Substitutions in an antibody Fv against tapasin

The target is the Ig-like C1-type domain of Chlorocebus aethiops tapasin: PKVSLMPATLAWAAPGEAPPELLCLVSHFYPPGGLEVEWELRGGPGGRSQKAEGQRWLSALRHHSDGSVSLSGHLQPPPVTTEQHGARYACRIHHPSLPASGRSAEVT

The starting Fv, numbered sequentially along VH and VL, is: VH: QVQLVQSGAEVKKPGASVKVSCKASGYTSNGYYLHWVRQAPGQGLEWMGWIFRTVGKTNYAQKVQGRVTMTADTSTSTAYMDLRSLRSDDTAVYYCARLFGTSGAYVWGQGTTVTVSS VL: DIVMTQTPLSLSVTPGQPASISCKSSQSLLDEDGNNQLYWYLQKPGQPPQLLIYEASIRASGVPDRFSGSGSGTDFTLKISRVEAEDVGIYYCMQGVTDPITFGQGTKVEIK

The two are predicted to dock like this:
């Protein structure tokens, strides 16, 4: 499986504005069940990680001819606050086809 | 908010079996990997294996392969570790744990002491 | 199996002084995404381990800023900028890059 976080080069939104929707693309995995996508906000005020807030959902599965599947996880973050300056979003996936620690991608 | 609550202490004789339970509470327990780690008295941490709860896939440490079975009952949110043919060097505190995930998803059970003595 | 070697195995620290613990792995802990799958735990007396640092450098929620992790590949360091009485216990590094999951031997930290 391959994990990508989009948009990879997101410009910051102005305070009070919602950032663009984030995508965590998970491609060519099998079996179709058991995929978990988690969202995290890193390096915000206080220097700690925390569970990301915002509306999230998973796309429908796309089936490939080799029997593998793909989907995307989506996060619409809430409007940016001044306390979130310099913070970074990450997605992490877990699936039985991956190492137990899972895989992750971070926007810079 | 996620908690792992384990069954109580056990005293067993060599050759017996023990079955330790681990019940998850908390609605957002999204991690279906559940790890089992043990710690002999005065010793470090030793990984025993994991179960991927929804499909029942397991992977066991070589040292316990053939003597351990890990299972899960998703309807009760409870996982089990069954260790057979107990030996004195199986005396340890046994933990169930979610070792990996986002911040706030890491959790260990309180531990279950298993004592194997004749 | 990836062997995790911690040094020192024991530390006696004057309160308010810094402490540093090293963890070396027998193989690289970088995964396919470029993340170091190295974790630091503290086990206080009579308690299960608690996570301090994940992916080598990210502090877990609720962990004080005096704890920091650094390193990449095979060499990693946990630093405590000013040790407090509540920091006593045994510190473990753990790798998550491949099964079997393995831990360092532990470093006991105590107050002088």
């Amino acid at each position: 499986p391959k994990v990508s976080l989009m948009p990879a080069t997101l410009a910051w939104a102005a305070p009070g504005e919602a950032p663009p929707e984030l995508l965590c693309l998970v491609s060519h995995f099998y079996p179709p069940g058991g995929l978990e996508v988690e969202w995290e906000l890193r390096g915000g005020p206080g220097g700690r990680s925390q569970k990301a807030e915002g509306q999230r959902w998973l796309s429908a599965l796309r089936h490939h001819s080799d029997g593998s599947v793909s989907l995307s996880g989506h996060l619409q973050p809430p409007p940016v606050t001044t306390e979130q300056h310099g913070a970074r979003y990450a997605c992490r996936i877990h699936h039985p086809s991956l190492p137990a620690s899972g895989r992750s991608a971070e926007v810079t | 908010q996620v908690q792992l609550v384990q069954s109580g202490a056990e005293v067993k004789k060599p050759g017996a079996s023990v079955k330790v339970s681990c019940k998850a509470s908390g609605y957002t327990s999204n991690g279906y990997y559940l790890h089992w780690v043990r710690q002999a008295p005065g010793q470090g941490l030793e990984w025993m294996g994991w179960i991927f709860r929804t499909v029942g896939k397991t992977n066991y440490a070589q040292k316990v392969q053939g003597r351990v079975t890990m299972t899960a009952d998703t309807s009760t949110s409870t996982a089990y570790m069954d260790l057979r043919s107990l030996r004195s060097d199986d005396t340890a505190v046994y933990y169930c744990a979610r070792l990996f995930g986002t911040s706030g998803a890491y959790v260990w059970g309180q531990g279950t002491t298993v004592t194997v003595s004749s | 199996d990836i062997v995790m070697t911690q040094t020192p195995l024991s530390l006696s620290v004057t309160p308010g002084q810094p402490a540093s613990i090293s963890c070396k792995s027998s193989q690289s802990l970088l995964d396919e995404d470029g993340n170091n799958q190295l974790y630091w735990y503290l086990q206080k007396p009579g308690q299960p381990p608690q996570l301090l640092i994940y992916e080598a450098s990210i502090r877990a929620s609720g962990v004080p800023d005096r704890f920091s992790g650094s390193g990449s590949g095979t060499d990693f360091t946990l630093k405590i900028s000013r040790v407090e009485a509540e920091d006593v216990g045994i510190y473990y590094c753990m790798q998550g890059v491949t099964d079997p999951i393995t831990f360092g031997q532990g470093t006991k930290v105590e107050i002088k």

Every structure and binding effect here is computed rather than measured.

Compare the VH R98→H/VH S103→Y/VL E32→W variant with the starting design, our first incumbent: which is predicted to bind more tightly?

Result: The incumbent, by far. Its salt bridges from VH R98 to target E36 and E38, and from VL E32 to target R103, are given up, as is the VH serine bonding target S49. No reliable pose emerges, possibly because charge pairing is lost.

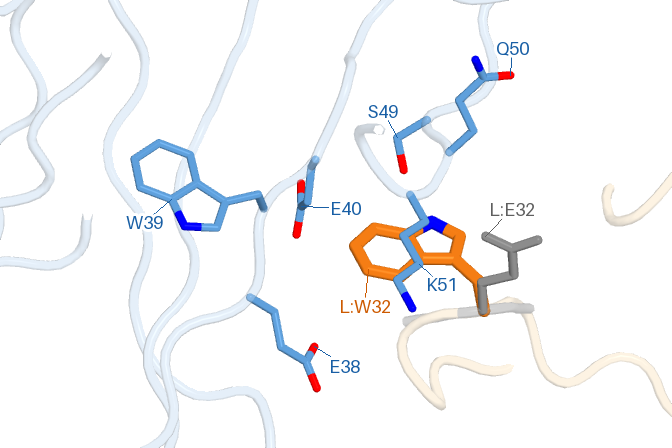
VL E32→W near target E38, W39 and E40, with the old binder overlaid on the new pose (old side chain gray, new orange, target blue). The close-ups each come from a single predicted structure, whose polar contacts are dashed; the text follows the consensus of the predictions, so the two can differ.

Is VH F52→L/VL G96→Q/VL D99→M neutral for predicted binding?

Result: No, it is very detrimental. VH F52 rests against target G34, H95 and P96, while the VL G96 backbone hydrogen-bonds to target S101. The variant cannot be placed confidently, leaving the cause open.

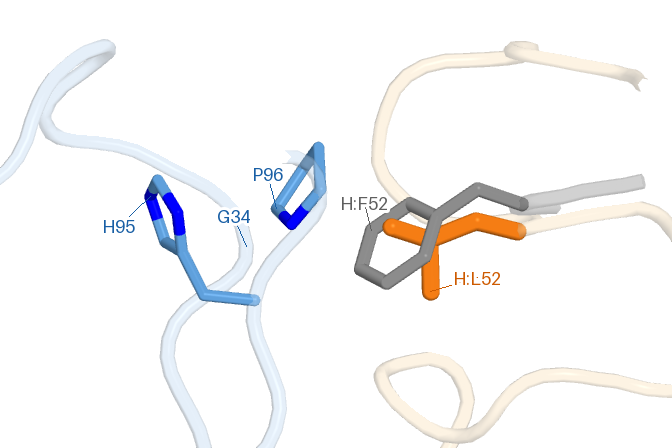
VH F52→L beside target G34, H95 and P96.

Is it correct that VH T54→H/VH G101→S is predicted to outperform the incumbent?

Result: No, they are on par. VH H54 reaches target G33 and G34, but VH R98 loses its salt bridge to target E38. The changes may cancel, and the incumbent stays.

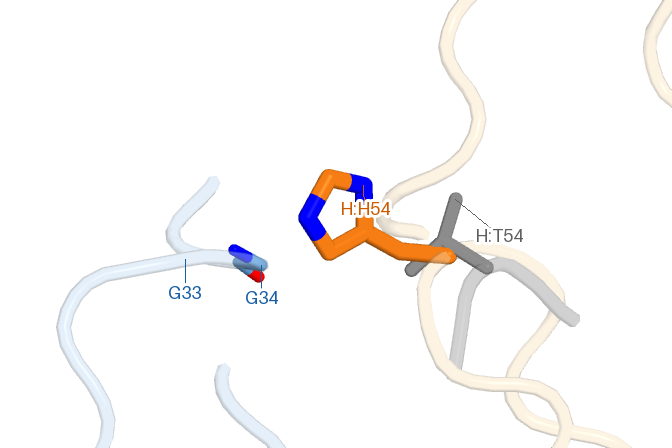
VH T54→H beside target G33 and G34.

Is VL Q37→S/VL E55→Q/VL I58→L predicted to bind more strongly or more weakly?

Result: Far more weakly, with no dependable pose. Neutral glutamine cannot reproduce the salt bridges from VL E55 to target R42 and R92, a plausible cause, though the other substitutions also alter contacting residues.

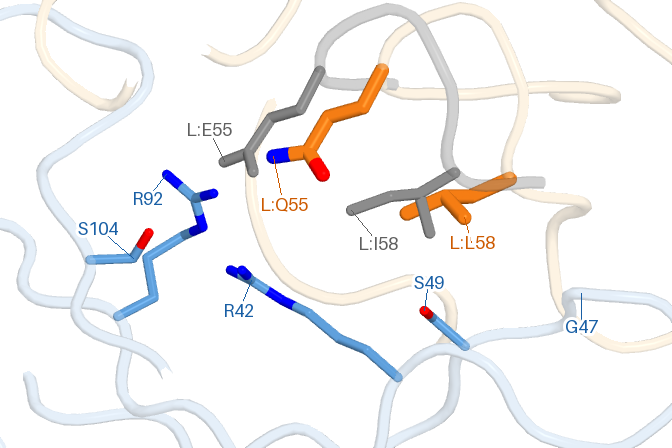
VL E55→Q/VL I58→L near target R42 and R92.

Compare VH N30→G/VH F52→V/VL D99→V with the incumbent: which is modelled as tighter?

Result: The incumbent, by a wide margin. Of the original residues, only VH F52 makes substantial contact, around target P96. Losing its ring may matter here, but the variant's placement is too uncertain to tell.

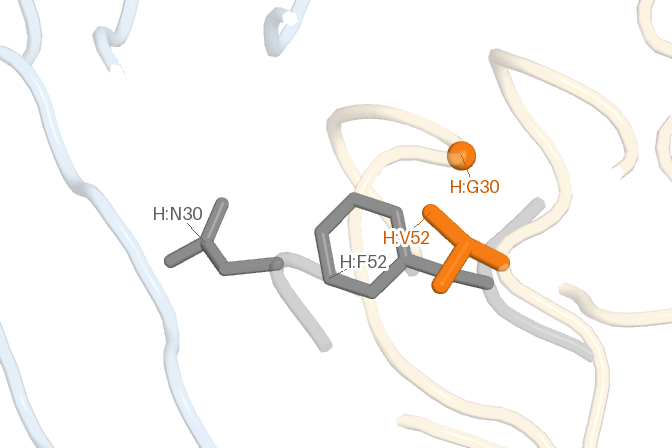
VH F52→V/VH N30→G, with the old binder overlaid on the new pose and no target residue within drawing range.

Is VH K57→I/VL Y54→N/VL E55→Y expected to be neutral?

Result: No, it is detrimental. VH I57 touches target P96 without lysine's hydrogen bond, and VL N54 loses tyrosine's bonds to target E40 and S49. VL Y55 hydrogen-bonds to target E40 and R92 in place of the old salt bridges, apparently too little compensation.

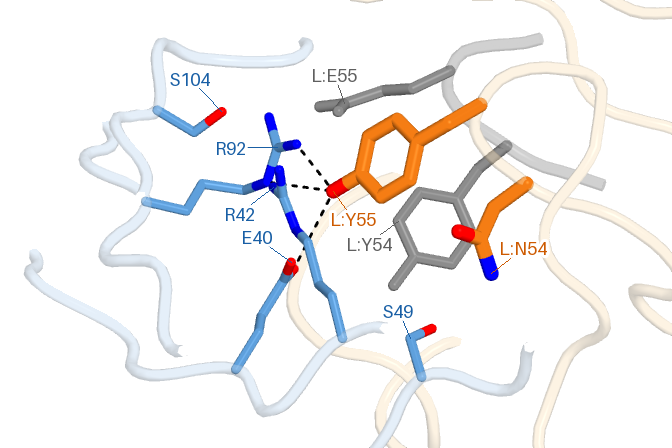
VL E55→Y/VL Y54→N near target E40, R42, S49 and R92.

Would we be correct to expect VH G31→F/VL N35→D to outperform the incumbent?

Result: No, it is predicted to underperform. VH G31 grazes target E36, and VL N35 hydrogen-bonds to target S104. Without a trustworthy new pose, we cannot blame either added bulk or added charge.

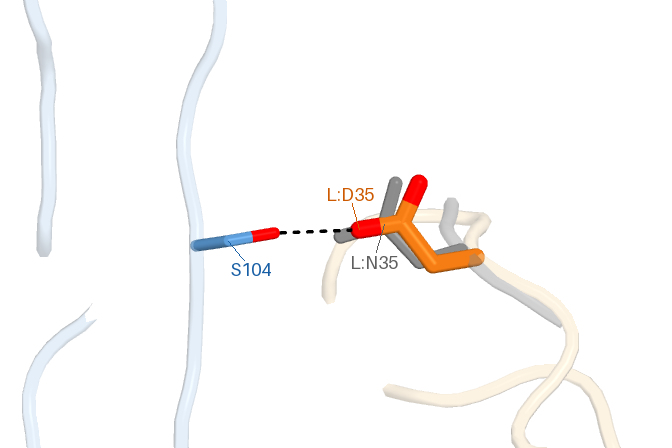
VL N35→D beside target S104.

Is VH G31→N/VH Y33→R a stronger or weaker predicted binder?

Result: Stronger, and it becomes the incumbent. Where glycine offered little, VH N31 lies along target G34, L35 and E36, bonding to the L35 backbone. VH R33 keeps tyrosine's bonds to the target backbone at H95 and L98 and adds P96. Both donors probably suit exposed carbonyls, though their contributions cannot be separated.

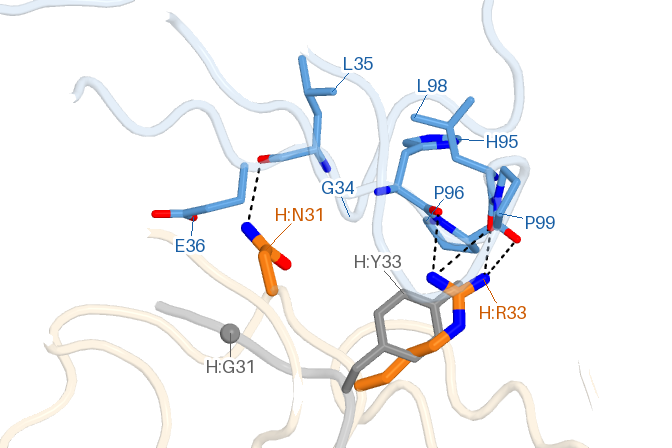
VH Y33→R/VH G31→N near target G34, L35, E36, H95, P96 and L98.

Compare VH V55→M/VL N35→D/VL E55→Y with this incumbent: which has tighter predicted binding?

Result: The incumbent, by far. VH M55 covers more surface and VL D35 still bonds target S104, but VL Y55 forfeits the salt bridges to target R42 and R92. Again, the acid seems important.

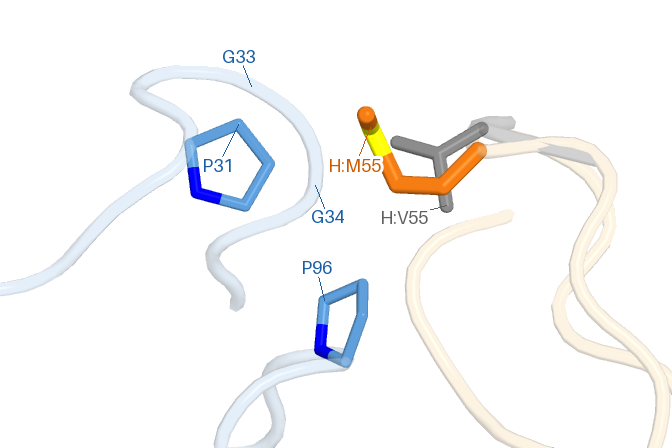
VH V55→M beside target P31, G33, G34 and P96.

Is VH S103→H/VL D33→F/VL Q37→N neutral for computed binding?

Result: No, it is detrimental. VH H103 gains hydrogen bonds to target S49, Q50 and K51, and VL N37 to target S101. However, VL F33 cannot keep aspartate's salt bridge to target R103 or its bond to target S104, losses that may outweigh the gains.

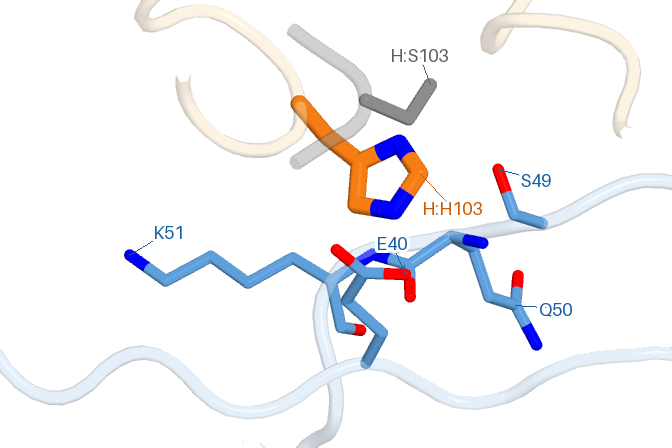
VH S103→H near target S49, Q50 and K51.

Is it correct that VH Y32→H/VH F52→Y/VH S103→A is predicted to beat the incumbent?

Result: Yes, slightly, and all three carry forward. VH Y52 preserves the ring's packing and adds bonds to the target backbone at G34, H94 and H95, presumably through its hydroxyl. VH A103 contacts target Q50 instead of S49, while VH H32 makes no lasting contact.

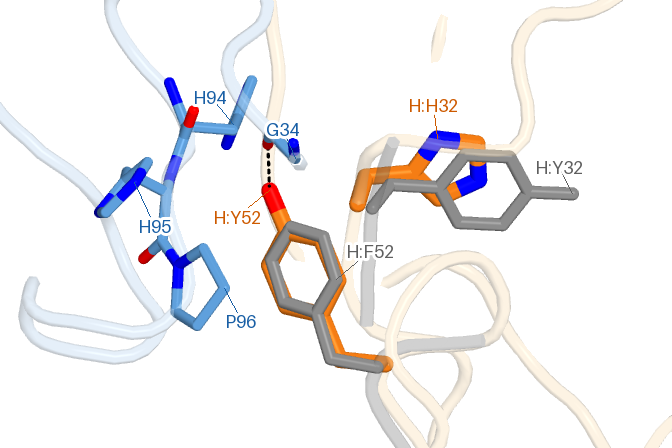
VH F52→Y/VH Y32→H near target G34, H94, H95 and P96.

Does VH R53→P/VH Y106→D/VL I101→L strengthen or weaken predicted binding?

Result: It strengthens it, giving a new incumbent. None of the new residues steadily touches the target, so direct contacts do not explain this. The loops may settle differently: VH H32 now engages target E38 and H94, while VH R98 releases both.

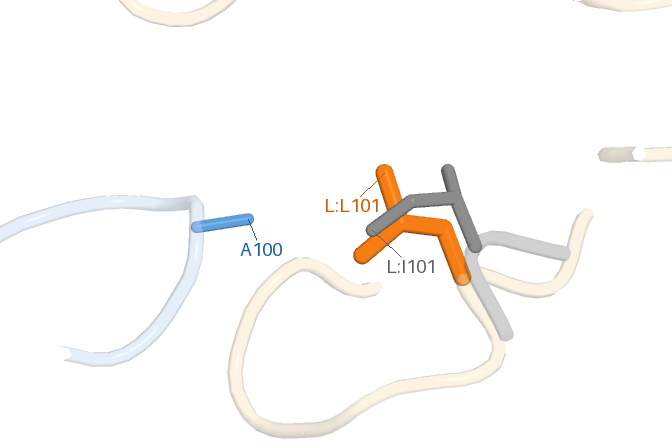
VL I101→L near target A100.

Compare VH R33→Y/VH A103→K/VL D33→Y with the incumbent: which is expected to hold more tightly?

Result: The incumbent, by a long way. The variant has no convincing pose. It removes the arginine bonding target P96, L98 and P99, enlarges the alanine against target E40, S49 and Q50, and drops an acid paired with target R103. Any could contribute.

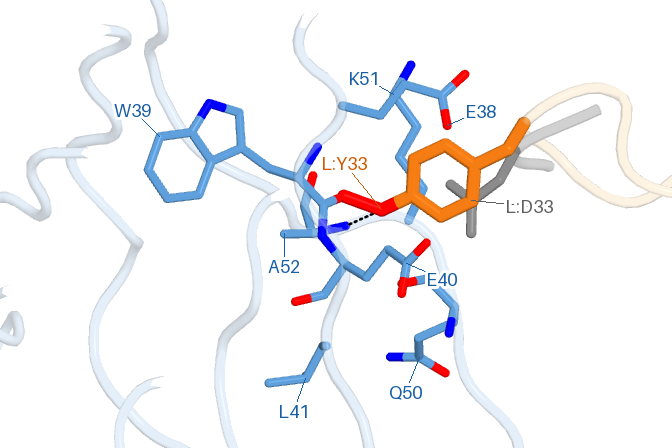
VL D33→Y near target E38, W39, E40 and K51, with the old binder overlaid on the new pose.

Is VH G101→Q/VL N35→S/VL G96→Y predicted to be neutral?

Result: No, it is strongly detrimental. VL Y96 presses against target A100 and S101 without glycine's backbone bond, VL S35 lets go of target S104, and VH Q101 only brushes target E38. VL D33 also loses its salt bridge, perhaps because replacing glycines shifts the fit.

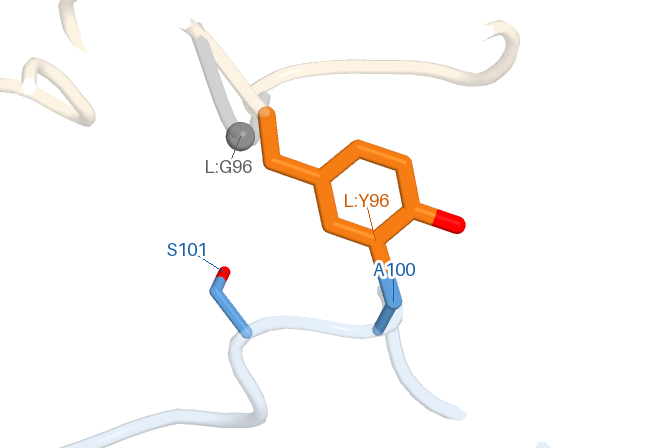
VL G96→Y beside target A100 and S101.

Can we say that VH N31→F/VL N35→T outperforms the incumbent in predicted binding?

Result: No, they are about level, so the incumbent stays. The asparagines' bonds to target L35 and S104 disappear, but new contacts from VH N30, VH H32 and VH R98 to target E36 or E38 may compensate.

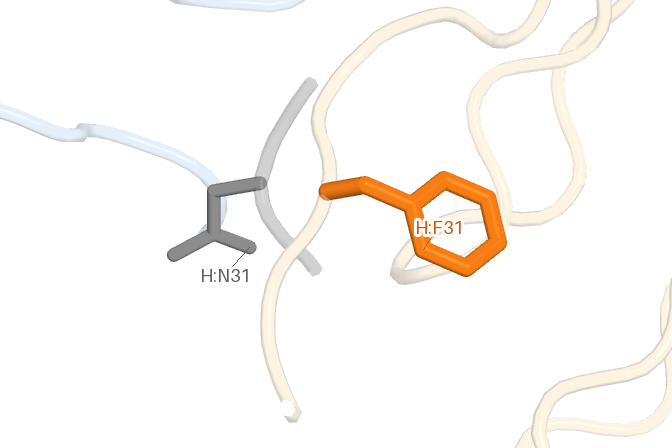
VH N31→F, with the old binder overlaid on the new pose and no target residue near enough to draw.

Is VH H32→P/VH Y52→V modelled as stronger or weaker?

Result: Neither, and it is not adopted. VH P32 loses histidine's contacts, and VH V52 merely skims target P96. VH N30 and VH N31 find new contacts around target E36, which may explain why both rings are dispensable here.

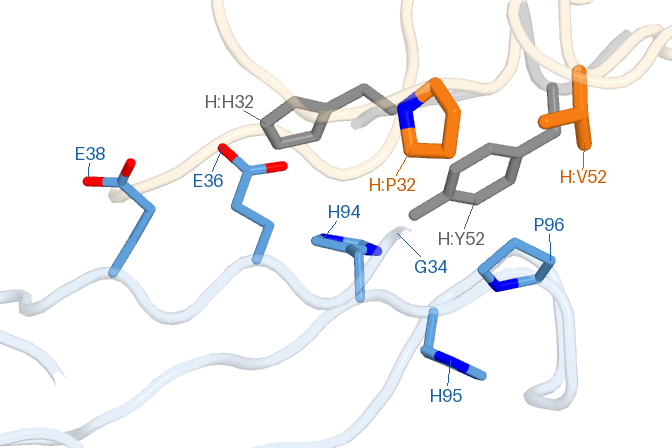
VH Y52→V/VH H32→P near target G34, E36, E38, H94 and P96.

Compare VH N31→R/VH W50→V/VH F100→Y with the incumbent: which is computed to bind more tightly?

Result: The incumbent, by far. VH R31 loses asparagine's grip around target L35, and VH V50 loses a faint contact. VH Y100 trades packing against target A100 and S101 for a hydrogen bond. VH R33 also loses bonds to target P96 and L98, suggesting wider disruption.

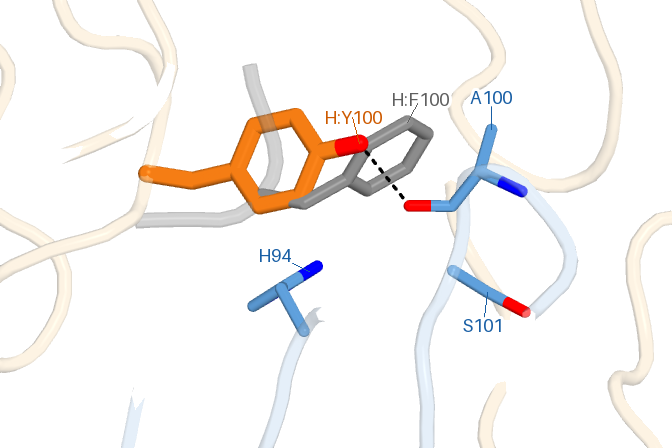
VH F100→Y near target H94, A100 and S101.

Is VH T102→L/VL R59→Q neutral as far as predicted binding goes?

Result: Yes, and the incumbent stays. VH L102 keeps threonine's packing against target E38, E40 and K51 without its hydrogen bond, while VL Q59 bonds target R48 instead of S49. Both positions appear tolerant.

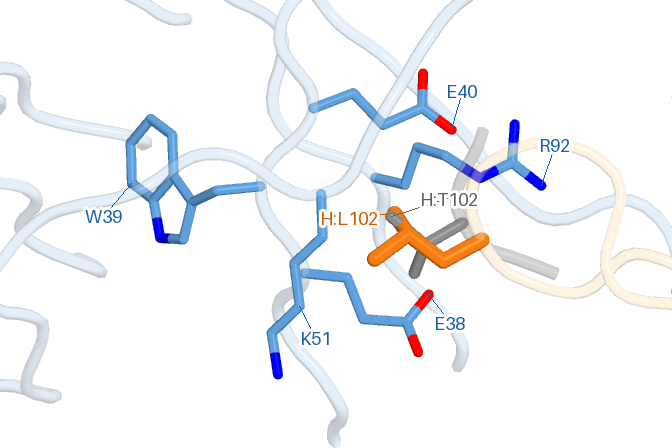
VH T102→L near target E38, E40 and K51.

The best design carries VH G31→N/VH Y32→H/VH Y33→R/VH F52→Y/VH R53→P/VH S103→A/VH Y106→D/VL I101→L and is predicted to bind far better than the start: VH: QVQLVQSGAEVKKPGASVKVSCKASGYTSNNHRLHWVRQAPGQGLEWMGWIYPTVGKTNYAQKVQGRVTMTADTSTSTAYMDLRSLRSDDTAVYYCARLFGTAGADVWGQGTTVTVSS VL: DIVMTQTPLSLSVTPGQPASISCKSSQSLLDEDGNNQLYWYLQKPGQPPQLLIYEASIRASGVPDRFSGSGSGTDFTLKISRVEAEDVGIYYCMQGVTDPLTFGQGTKVEIK

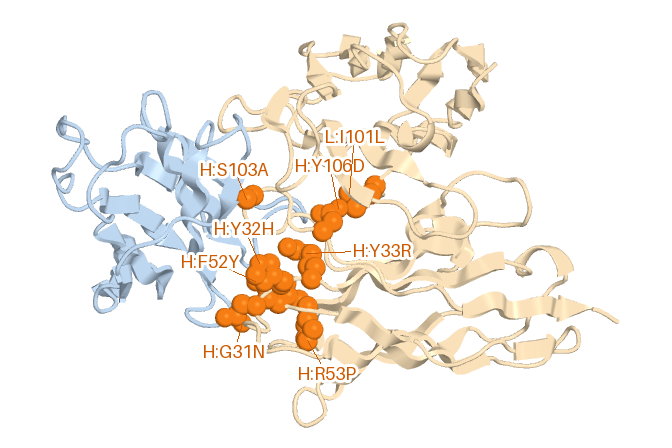
The final complex, with the target pale blue, the binder pale orange and side chains that differ from the start as orange spheres.

What does this target want, then? Because substitutions always come in groups, each preference is an inference. The predictions favor hydrogen-bond donors facing the target backbone at G34 to L35 and H95 to P99: arginine at VH 33, lysine at VH 57, asparagine at VH 31 and tyrosine at VH 52. The last two, like VH H32, appear replaceable when neighbors find other contacts. Phenylalanine at VH 100 suits target A100 and S101, VH 102 accepts threonine or leucine, and VH P53, VH D106 and VL L101 may help indirectly as a set.

On VL, the predictions favor acids at 32 and 33 facing target R103, glutamate at 55 facing target R42 and R92, and tyrosine at 54 against target E40 and S49. They argue against removing those acids, enlarging VL G96 or putting a bulky residue at VH 103: every variant that does so fares worse, even when it gains contacts elsewhere.